Client: The target is a DUF2059 domain-containing protein from Massilia, and the binder is a 94-residue minibinder. How does the starting design sit?

Target: MRILPSLFLGLALFTSQAAMANPATNQLGECLKSSTNGKDRTDLARWIFISMSAHPEMNKLTTVTPATRNDADRGMAQLVTRLLTENCTEQTRAVMQAEGSQGMLSAFRSLGEVAMMELMSNAEVSATISGYTKFLDQGKFEALLRK

Starting design: GEEEEEEEIEEIVEELLEELEELMEEINEIFDRVEERIRRRIREIEERREEGDEEDERQILILFLRWLILEFIRGFVEMGGPYVRQFILELRNQ

Here is the predicted structure of the unmutated complex.
């Protein structure tokens, strides 16, 4: 027979801190997600790619120029400004009043999540990532598992 | 035979999943270390700051905006984990 009281007590202790830390933070995160469309989310992922292109080894593989990086930075700044001061003004104010900087940080983490989801929802990206398997030496992997 | 091949694939999948979990933990720790450097810098400025010092307030704002971008990047990178997990599980269908 299981001891249900011990299970409920342990769950209550952890859920009270993790699940409902700040409703305002959750509302801001949902507003950010609902206020970005597919182009916005693609532009967020594109900004990451353009930022990575500044690394010398990546720069060899691209035609990304400093002007393109500046344009991407400008677009990113404009998107962040629109989201926080226009689309989600009330949610931003509520987070700043209730939790300050931590709520803002959590909301931006969730924005990064949807940017990855947008990138990976593209069929060409998904297919490209799987393409390397054609070049794997299956015999070496089978030998690794034998005796 | 065919049963030994299926068992070998499953063992590879299990090992890859464990390695993925370790990688995701290491990545999160890297983000935590960068975050701590930013938090420490903000704390140092706040400890010396006099009320109304506009330059120190500007420096804190810039550091916070950098921290905001760090969290965006953390969310992007960590959401990659579920997709890698999905690719590992697809090996069972090969």

Consultant: The structures are computed, as is every verdict on whether a change strengthens, weakens or maintains binding; nothing is measured. The binder's second helix lies along a largely hydrophobic, helical surface. Its Phe64, Trp67 and Leu68 gather around target Leu105, its Phe72 and Phe76 reach target Ile48 and Ala115, and its Met79, Tyr83 and Phe87 cover target Met116, Met117 and Met120. From the first helix, Glu8 and Ile12 touch target Leu145.

Client: With that as the working design, what happens if the binder has proline in place of Glu2, alanine in place of Glu71 and glutamine in place of Met79?

Consultant: Predicted affinity is about the same, so the working design stays. Position 2 has no steady contact either way. Ala71 keeps target Leu105 but gives up Arg109. Gln79, similar in length to methionine, still lies against target Glu113, Met116 and Met117, which suggests some polarity is tolerated there.

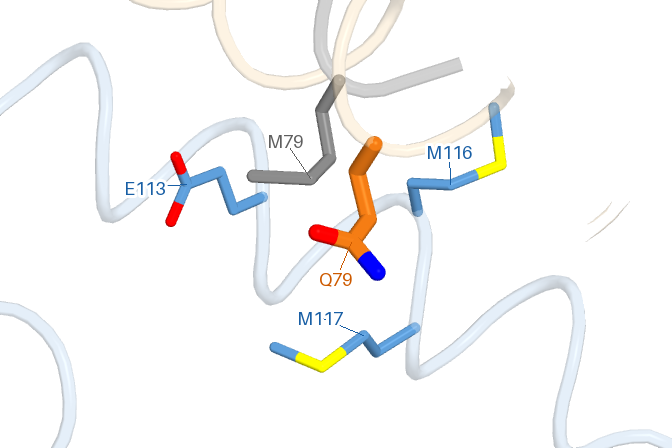
Glutamine in place of Met79 beside target Glu113, Met116 and Met117, with the old side chain gray, the new one orange and target residues blue. In every panel, a dashed line is a polar contact in that particular model; a bond that most other predictions lack is treated as absent in the text.

Client: What about aspartate in place of Glu71, tyrosine in place of Phe72 and glutamate in place of Gly80?

Consultant: Predicted affinity falls sharply, and no reliable complex emerges. Phe72 sits among target Leu44, Trp47, Phe108 and Leu111, where an added hydroxyl may be hard to accommodate. Glu80 also brings bulk and charge near target Met116, so the cause is uncertain.

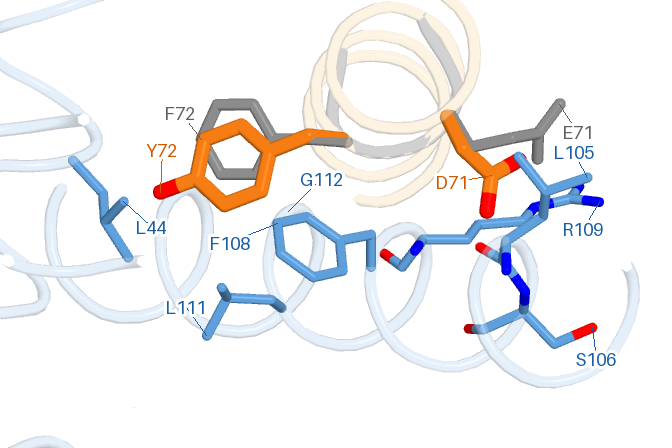
Tyr72 and Asp71, overlaid on the earlier pose, near target Leu44, Phe108 and Arg109.

Client: And tyrosine in place of Phe72, with isoleucine in place of Met79 and histidine in place of Tyr83?

Consultant: This is also expected to hurt badly, leaving no dependable pose. Tyr72 is a suspect again, but branched Ile79 and the smaller, polar His83 could both fit less well over target Met116 and Met117.

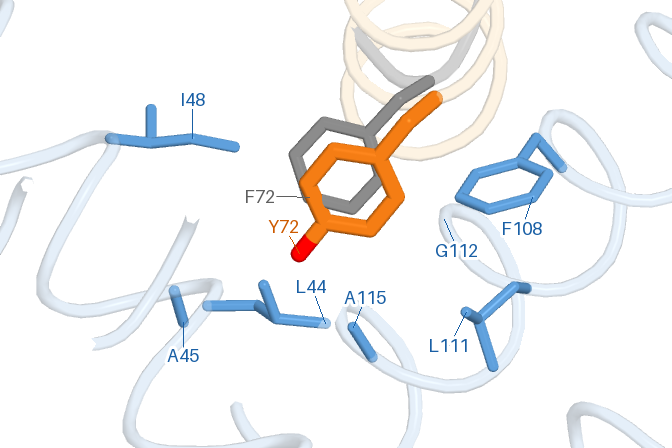
Tyrosine in place of Phe72 among target Leu44, Ile48 and Phe108.

Client: How about lysine in place of Ile12, methionine in place of Phe72 and threonine in place of Gly75?

Consultant: Predicted affinity is far lower, with the binder's placement unresolved. Lys12 puts a charge where isoleucine meets target Leu145, and Met72 replaces a ring with a flexible chain. Gly75 grazes target Arg109, Gly112 and Glu113, so threonine may lack room.

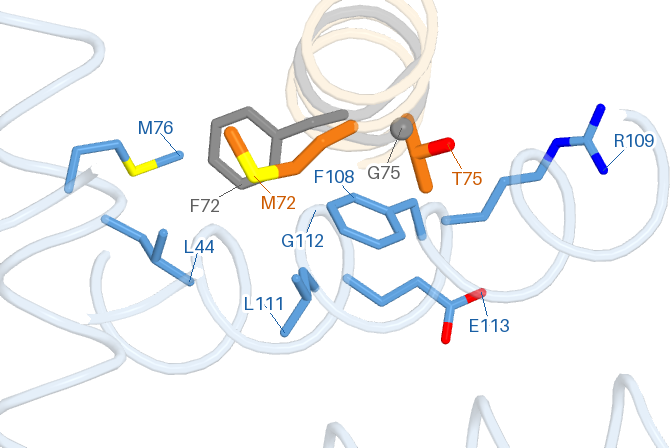
Met72 and Thr75 near target Phe108, Arg109 and Gly112.

Client: Suppose there is phenylalanine in place of Trp67, asparagine in place of Glu71 and leucine in place of Met79?

Consultant: Predicted affinity drops steeply, and the docking becomes uncertain. The original residues at 67 and 71 rest on target Leu105, and Met79 on target Met116 and Met117. These substitutions are fairly mild, and the contacts do not explain so large a loss.

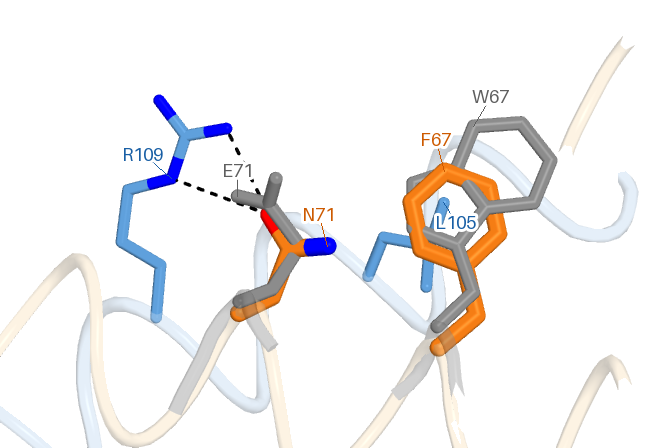
Asn71 and Phe67 beside target Leu105 and Arg109.

Client: What of glycine in place of Asn28, arginine in place of Phe64 and glutamine in place of Glu71?

Consultant: The set is expected to hurt greatly, and it yields no trustworthy complex. Arginine may be a poor substitute for a ring lying on target Met104 and Leu105, while Gln71 removes a negative charge beside target Arg109. Asn28 has no steady target contact, but glycine could loosen the binder's first helix.

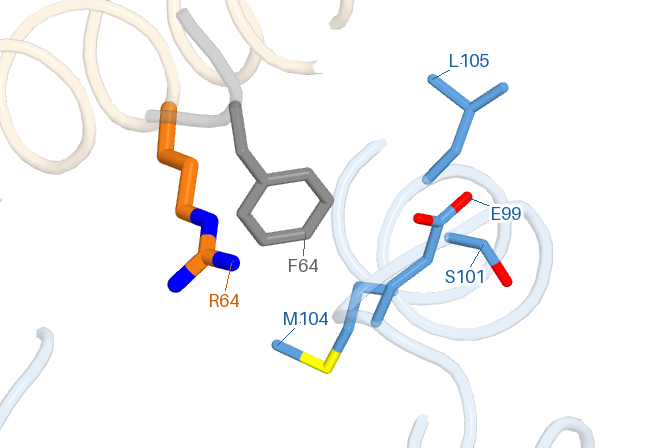
Arginine in place of Phe64 near target Ser101, Met104 and Leu105.

Client: And isoleucine in place of Glu11, tryptophan in place of Glu71 and asparagine in place of Gly75?

Consultant: Much lower predicted affinity, again without a settled pose. Glu11 makes no lasting target contact. The other substitutions both add bulk near target Arg109, which could hold the helices apart.

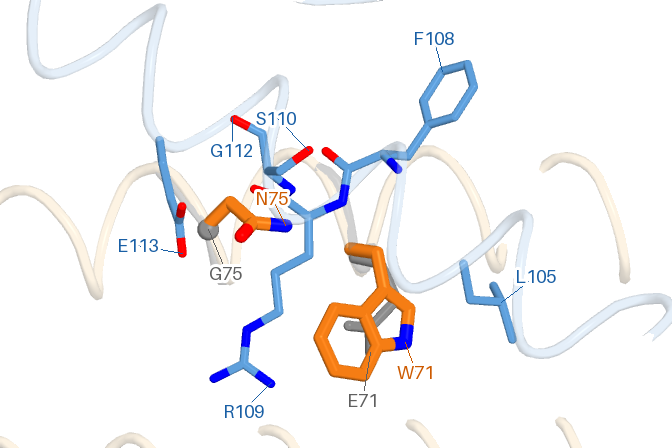
Trp71 and Asn75, overlaid on the earlier pose, near target Leu105, Arg109 and Gly112.

Client: What follows from tyrosine in place of Phe64, aspartate in place of Glu71 and arginine in place of Phe87?

Consultant: Predicted affinity falls, so the starting sequence remains the working design. Asp71 gains a salt bridge with target Arg109, and Arg87 a hydrogen bond with target Ser130. However, position 64 loses target Met104 and Leu105, and position 87 loses target Met120 and Ile129. The new polar contacts apparently do not repay the lost hydrophobic packing.

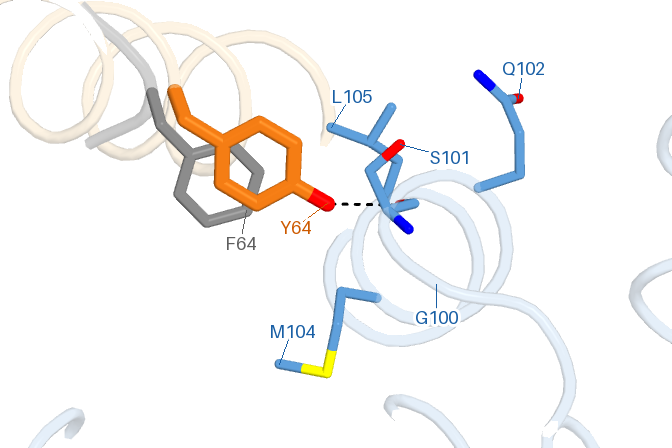
Tyrosine in place of Phe64 near target Ser101, Met104 and Leu105.

Client: How does it fare with isoleucine in place of Glu8, alanine in place of Glu71 and alanine in place of Phe72?

Consultant: Predicted affinity rises, and this becomes the working design. Ala72 gives up the ring's extensive packing and only brushes target Phe108, Arg109 and Gly112. Ala71 keeps target Leu105, and Ile8 just reaches target Leu145. Elsewhere, binder Ile73 gains target Ile48, while binder Phe64 loses Leu105. Smaller side chains may let the helix settle more comfortably, though no single substitution can take the credit.

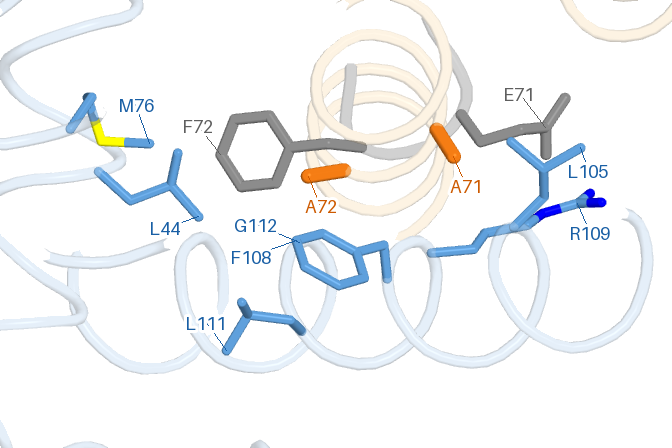
Ala72 and Ala71 facing target Leu105, Phe108, Arg109 and Gly112.

Client: From there, what about tyrosine in place of Gly75, asparagine in place of Gly80 and tyrosine in place of Phe87?

Consultant: Predicted affinity is much lower, and the binder adopts a different pose. Tyr75 lies on target Met116, Met117 and Met120, away from the glycine's spot by Gly112. Asn80 skims target Ile129 and Tyr132, and position 87 moves from target Ile129 to Thr133 and Leu136. Filling the glycine positions may force this shift.

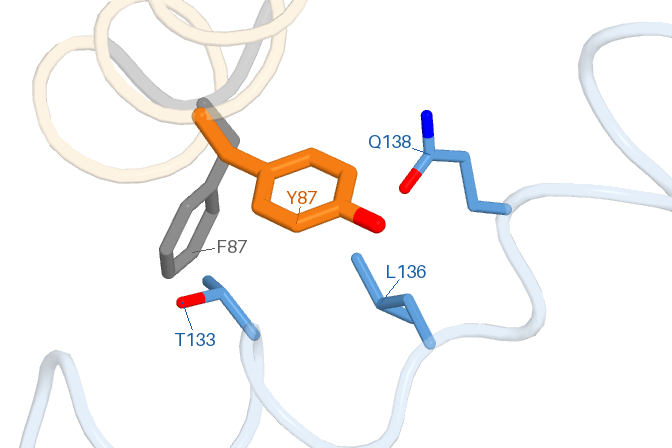
Tyrosine in place of Phe87 near target Thr133 and Leu136, with the old binder overlaid on the new pose.

Client: And glutamate in place of Asn28, isoleucine in place of Phe76 and phenylalanine in place of Gly80?

Consultant: These are expected to hurt severely, and no convincing pose remains. Phe76 fills a hydrophobic site lined by target Ala45, Ile48, Ala115 and Leu119, which isoleucine may underfill. Phe80 could crowd target Met116. Asn28 only grazes target Arg109.

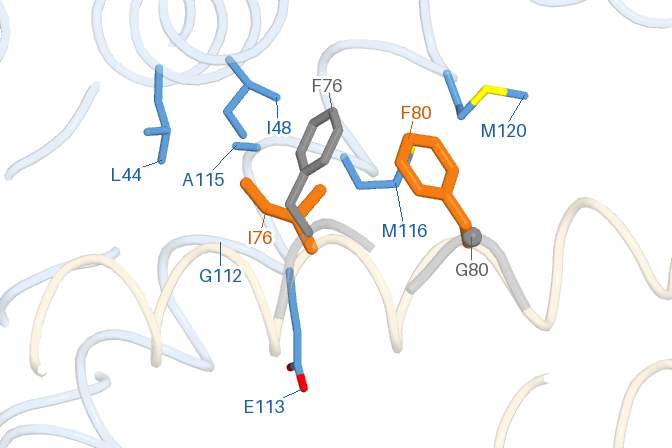
Ile76 and Phe80, overlaid on the earlier pose, near target Ile48, Ala115 and Met116.

Client: What about leucine in place of Ala71, glutamate in place of Met79 and phenylalanine in place of Tyr83?

Consultant: Predicted affinity falls a long way, with no reliable placement. Unlike the neutral glutamine seen earlier, Glu79 could repel target Glu113. Leu71 also adds bulk by target Leu105, and Phe83 removes a hydroxyl beside the target's methionines.

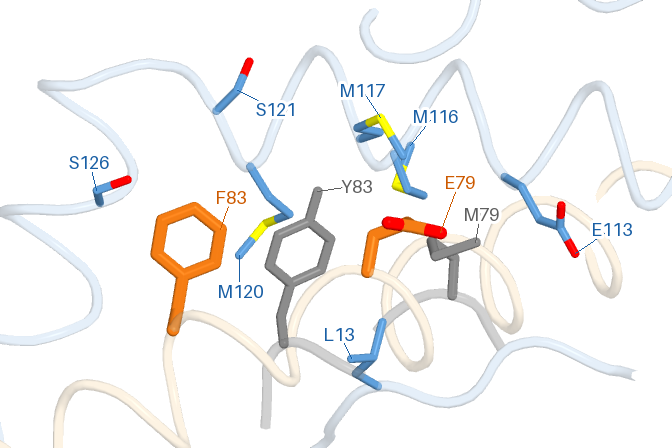
Glu79 and Phe83 near target Glu113, Met116, Met117 and Met120.

Client: What happens with arginine in place of Trp67, valine in place of Ile73 and arginine in place of Pro82?

Consultant: Predicted affinity is higher, and all three carry forward into the working design. Arg67 still leans on target Leu105, presumably through its hydrocarbon stem. Val73 keeps target Ile48 but lets go of Trp47. Where proline has no steady contact, Arg82 forms a salt bridge with target Glu113, although binder Glu78 now sits near that same negative charge. The bridge is a plausible contributor, as is removing a proline from a helix, but neither effect is isolated.

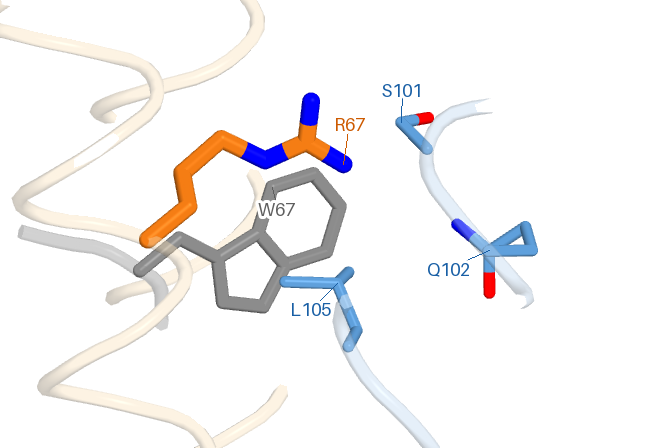
Arginine in place of Trp67 near target Ser101, Gln102 and Leu105.

Client: How about tyrosine in place of Glu22, tyrosine in place of Gly75 and isoleucine in place of Gly80?

Consultant: A large fall in predicted affinity follows, and the complex is poorly defined. Glu22 has no regular target partner. The glycines pass close to target Gly112 and Met116, so crowding is again a reasonable inference.

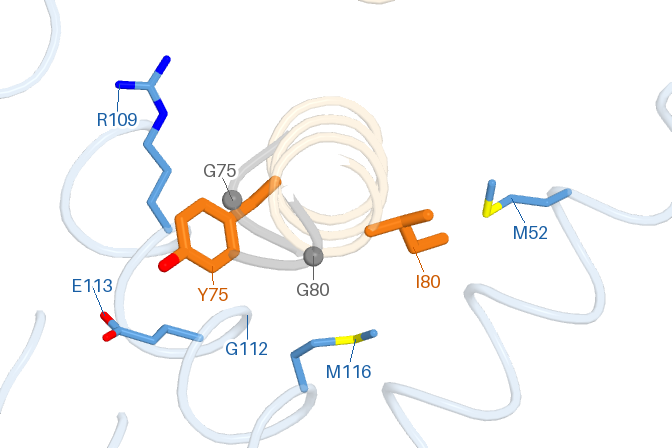
Tyr75 and Ile80 near target Gly112, Glu113 and Met116.

Client: And leucine in place of Phe64, tyrosine in place of Arg67 and asparagine in place of Tyr83?

Consultant: Predicted affinity is far lower, and the pose changes. Leu64 meets target Met104, Leu105 and Phe108, while Tyr67 adds target Arg109 to its Leu105 contact. Asn83 leaves target Met116, Met117 and Met120 for Ser130. Losing the ring on those methionines may outweigh the new packing.

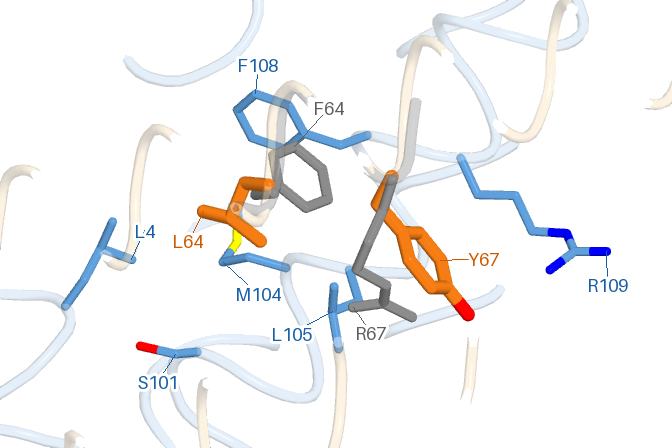
Leu64 and Tyr67 near target Met104, Leu105 and Arg109, with the old binder overlaid on the new pose.

Client: What of lysine in place of Glu19, arginine in place of Glu21 and aspartate in place of Glu25?

Consultant: Predicted affinity is essentially unchanged, and the working design is kept. None of these first-helix positions holds a steady target contact before or after, which probably explains why even charge reversals matter little.

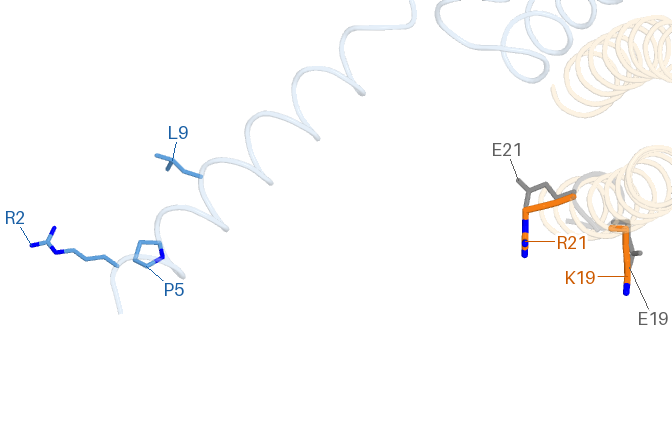
Lys19 and Arg21, shown with target Arg2, Pro5 and Leu9.

Client: And leucine in place of Ile9, tyrosine in place of Glu22 and proline in place of Phe87?

Consultant: This step is expected to hurt. Position 9 loses target Leu145, although binder Ile12 picks up target Phe141, and Tyr22 finds no partner. Pro87 keeps target Ile129 but trades Met120 for Ser130. Reduced hydrophobic cover could be responsible, and proline may also distort the helix.

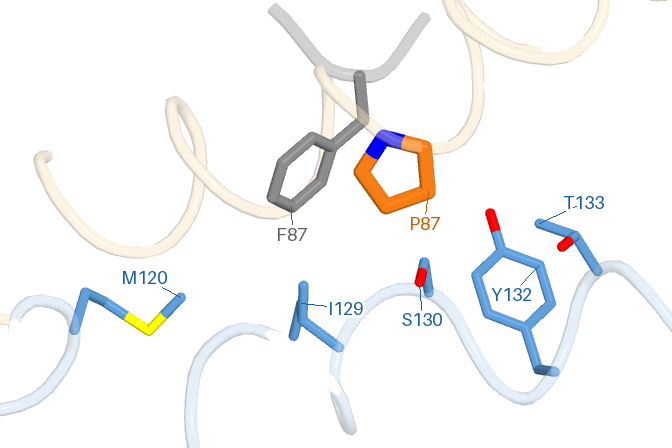
Proline in place of Phe87 near target Met120, Ile129 and Ser130.

Client: What about methionine in place of Ala71, histidine in place of Ala72 and tyrosine in place of Arg74?

Consultant: Predicted affinity falls heavily, with no credible pose. Tyr74 removes a positive charge close to target Arg109, which might seem useful. But Met71 and His72 restore bulk near target Leu105 and Phe108, and histidine brings polarity to a hydrophobic site.

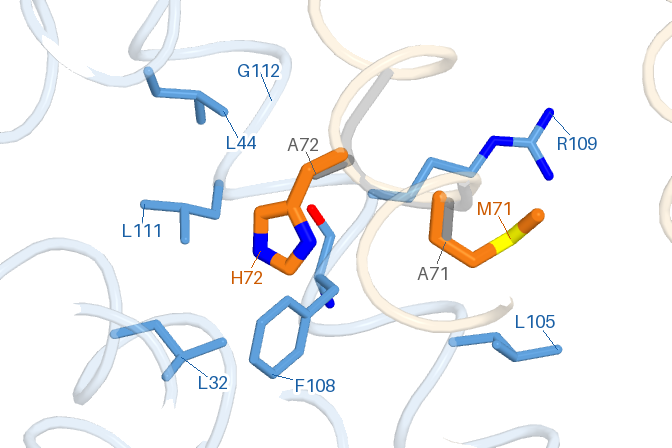
His72 and Met71, overlaid on the earlier pose, near target Leu44, Leu105 and Phe108.

Client: Which design is best overall?

Consultant: The one combining Ile8, Ala71 and Ala72 with Arg67, Val73 and Arg82. Its predicted affinity is far higher than at the start, and its interface is modelled with confidence.

Final design: GEEEEEEIIEEIVEELLEELEELMEEINEIFDRVEERIRRRIREIEERREEGDEEDERQILILFLRRLILAAVRGFVEMGGRYVRQFILELRNQ

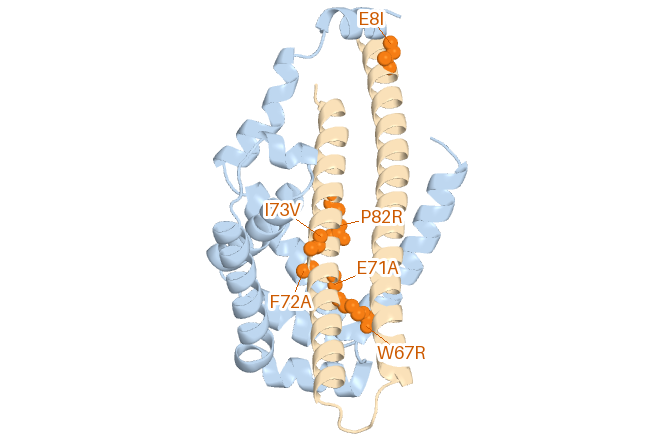
The final complex, with the target pale blue, the binder pale orange and side chains that differ from the start as orange spheres.

Client: So what does this target want from a binder?

Consultant: The predictions favor a helix with hydrophobic anchors along its length. Binder Phe64 and Leu68 cover the region around target Met104, Phe76 fills the site by target Ile48 and Ala115, and Met79, Tyr83 and Phe87 cover the target's Met116, Met117, Met120 and Ile129. Binder Ile8 and Ile9 add packing on target Leu145.

Between the anchors, they favor small residues: alanine at 71 and 72, and glycine at 75 and 80. Around them, they favor arginine at 67 over target Leu105, valine at 73 by target Ile48, and complementary charges, with binder Arg82 paired to target Glu113 and Glu78 to target Arg109.

They argue against enlarging those glycines, replacing the rings at 64, 76, 83 and 87, or trading hydrophobic packing for polar contacts. Since every step combines substitutions, this overall pattern is firmer than the verdict on any one residue.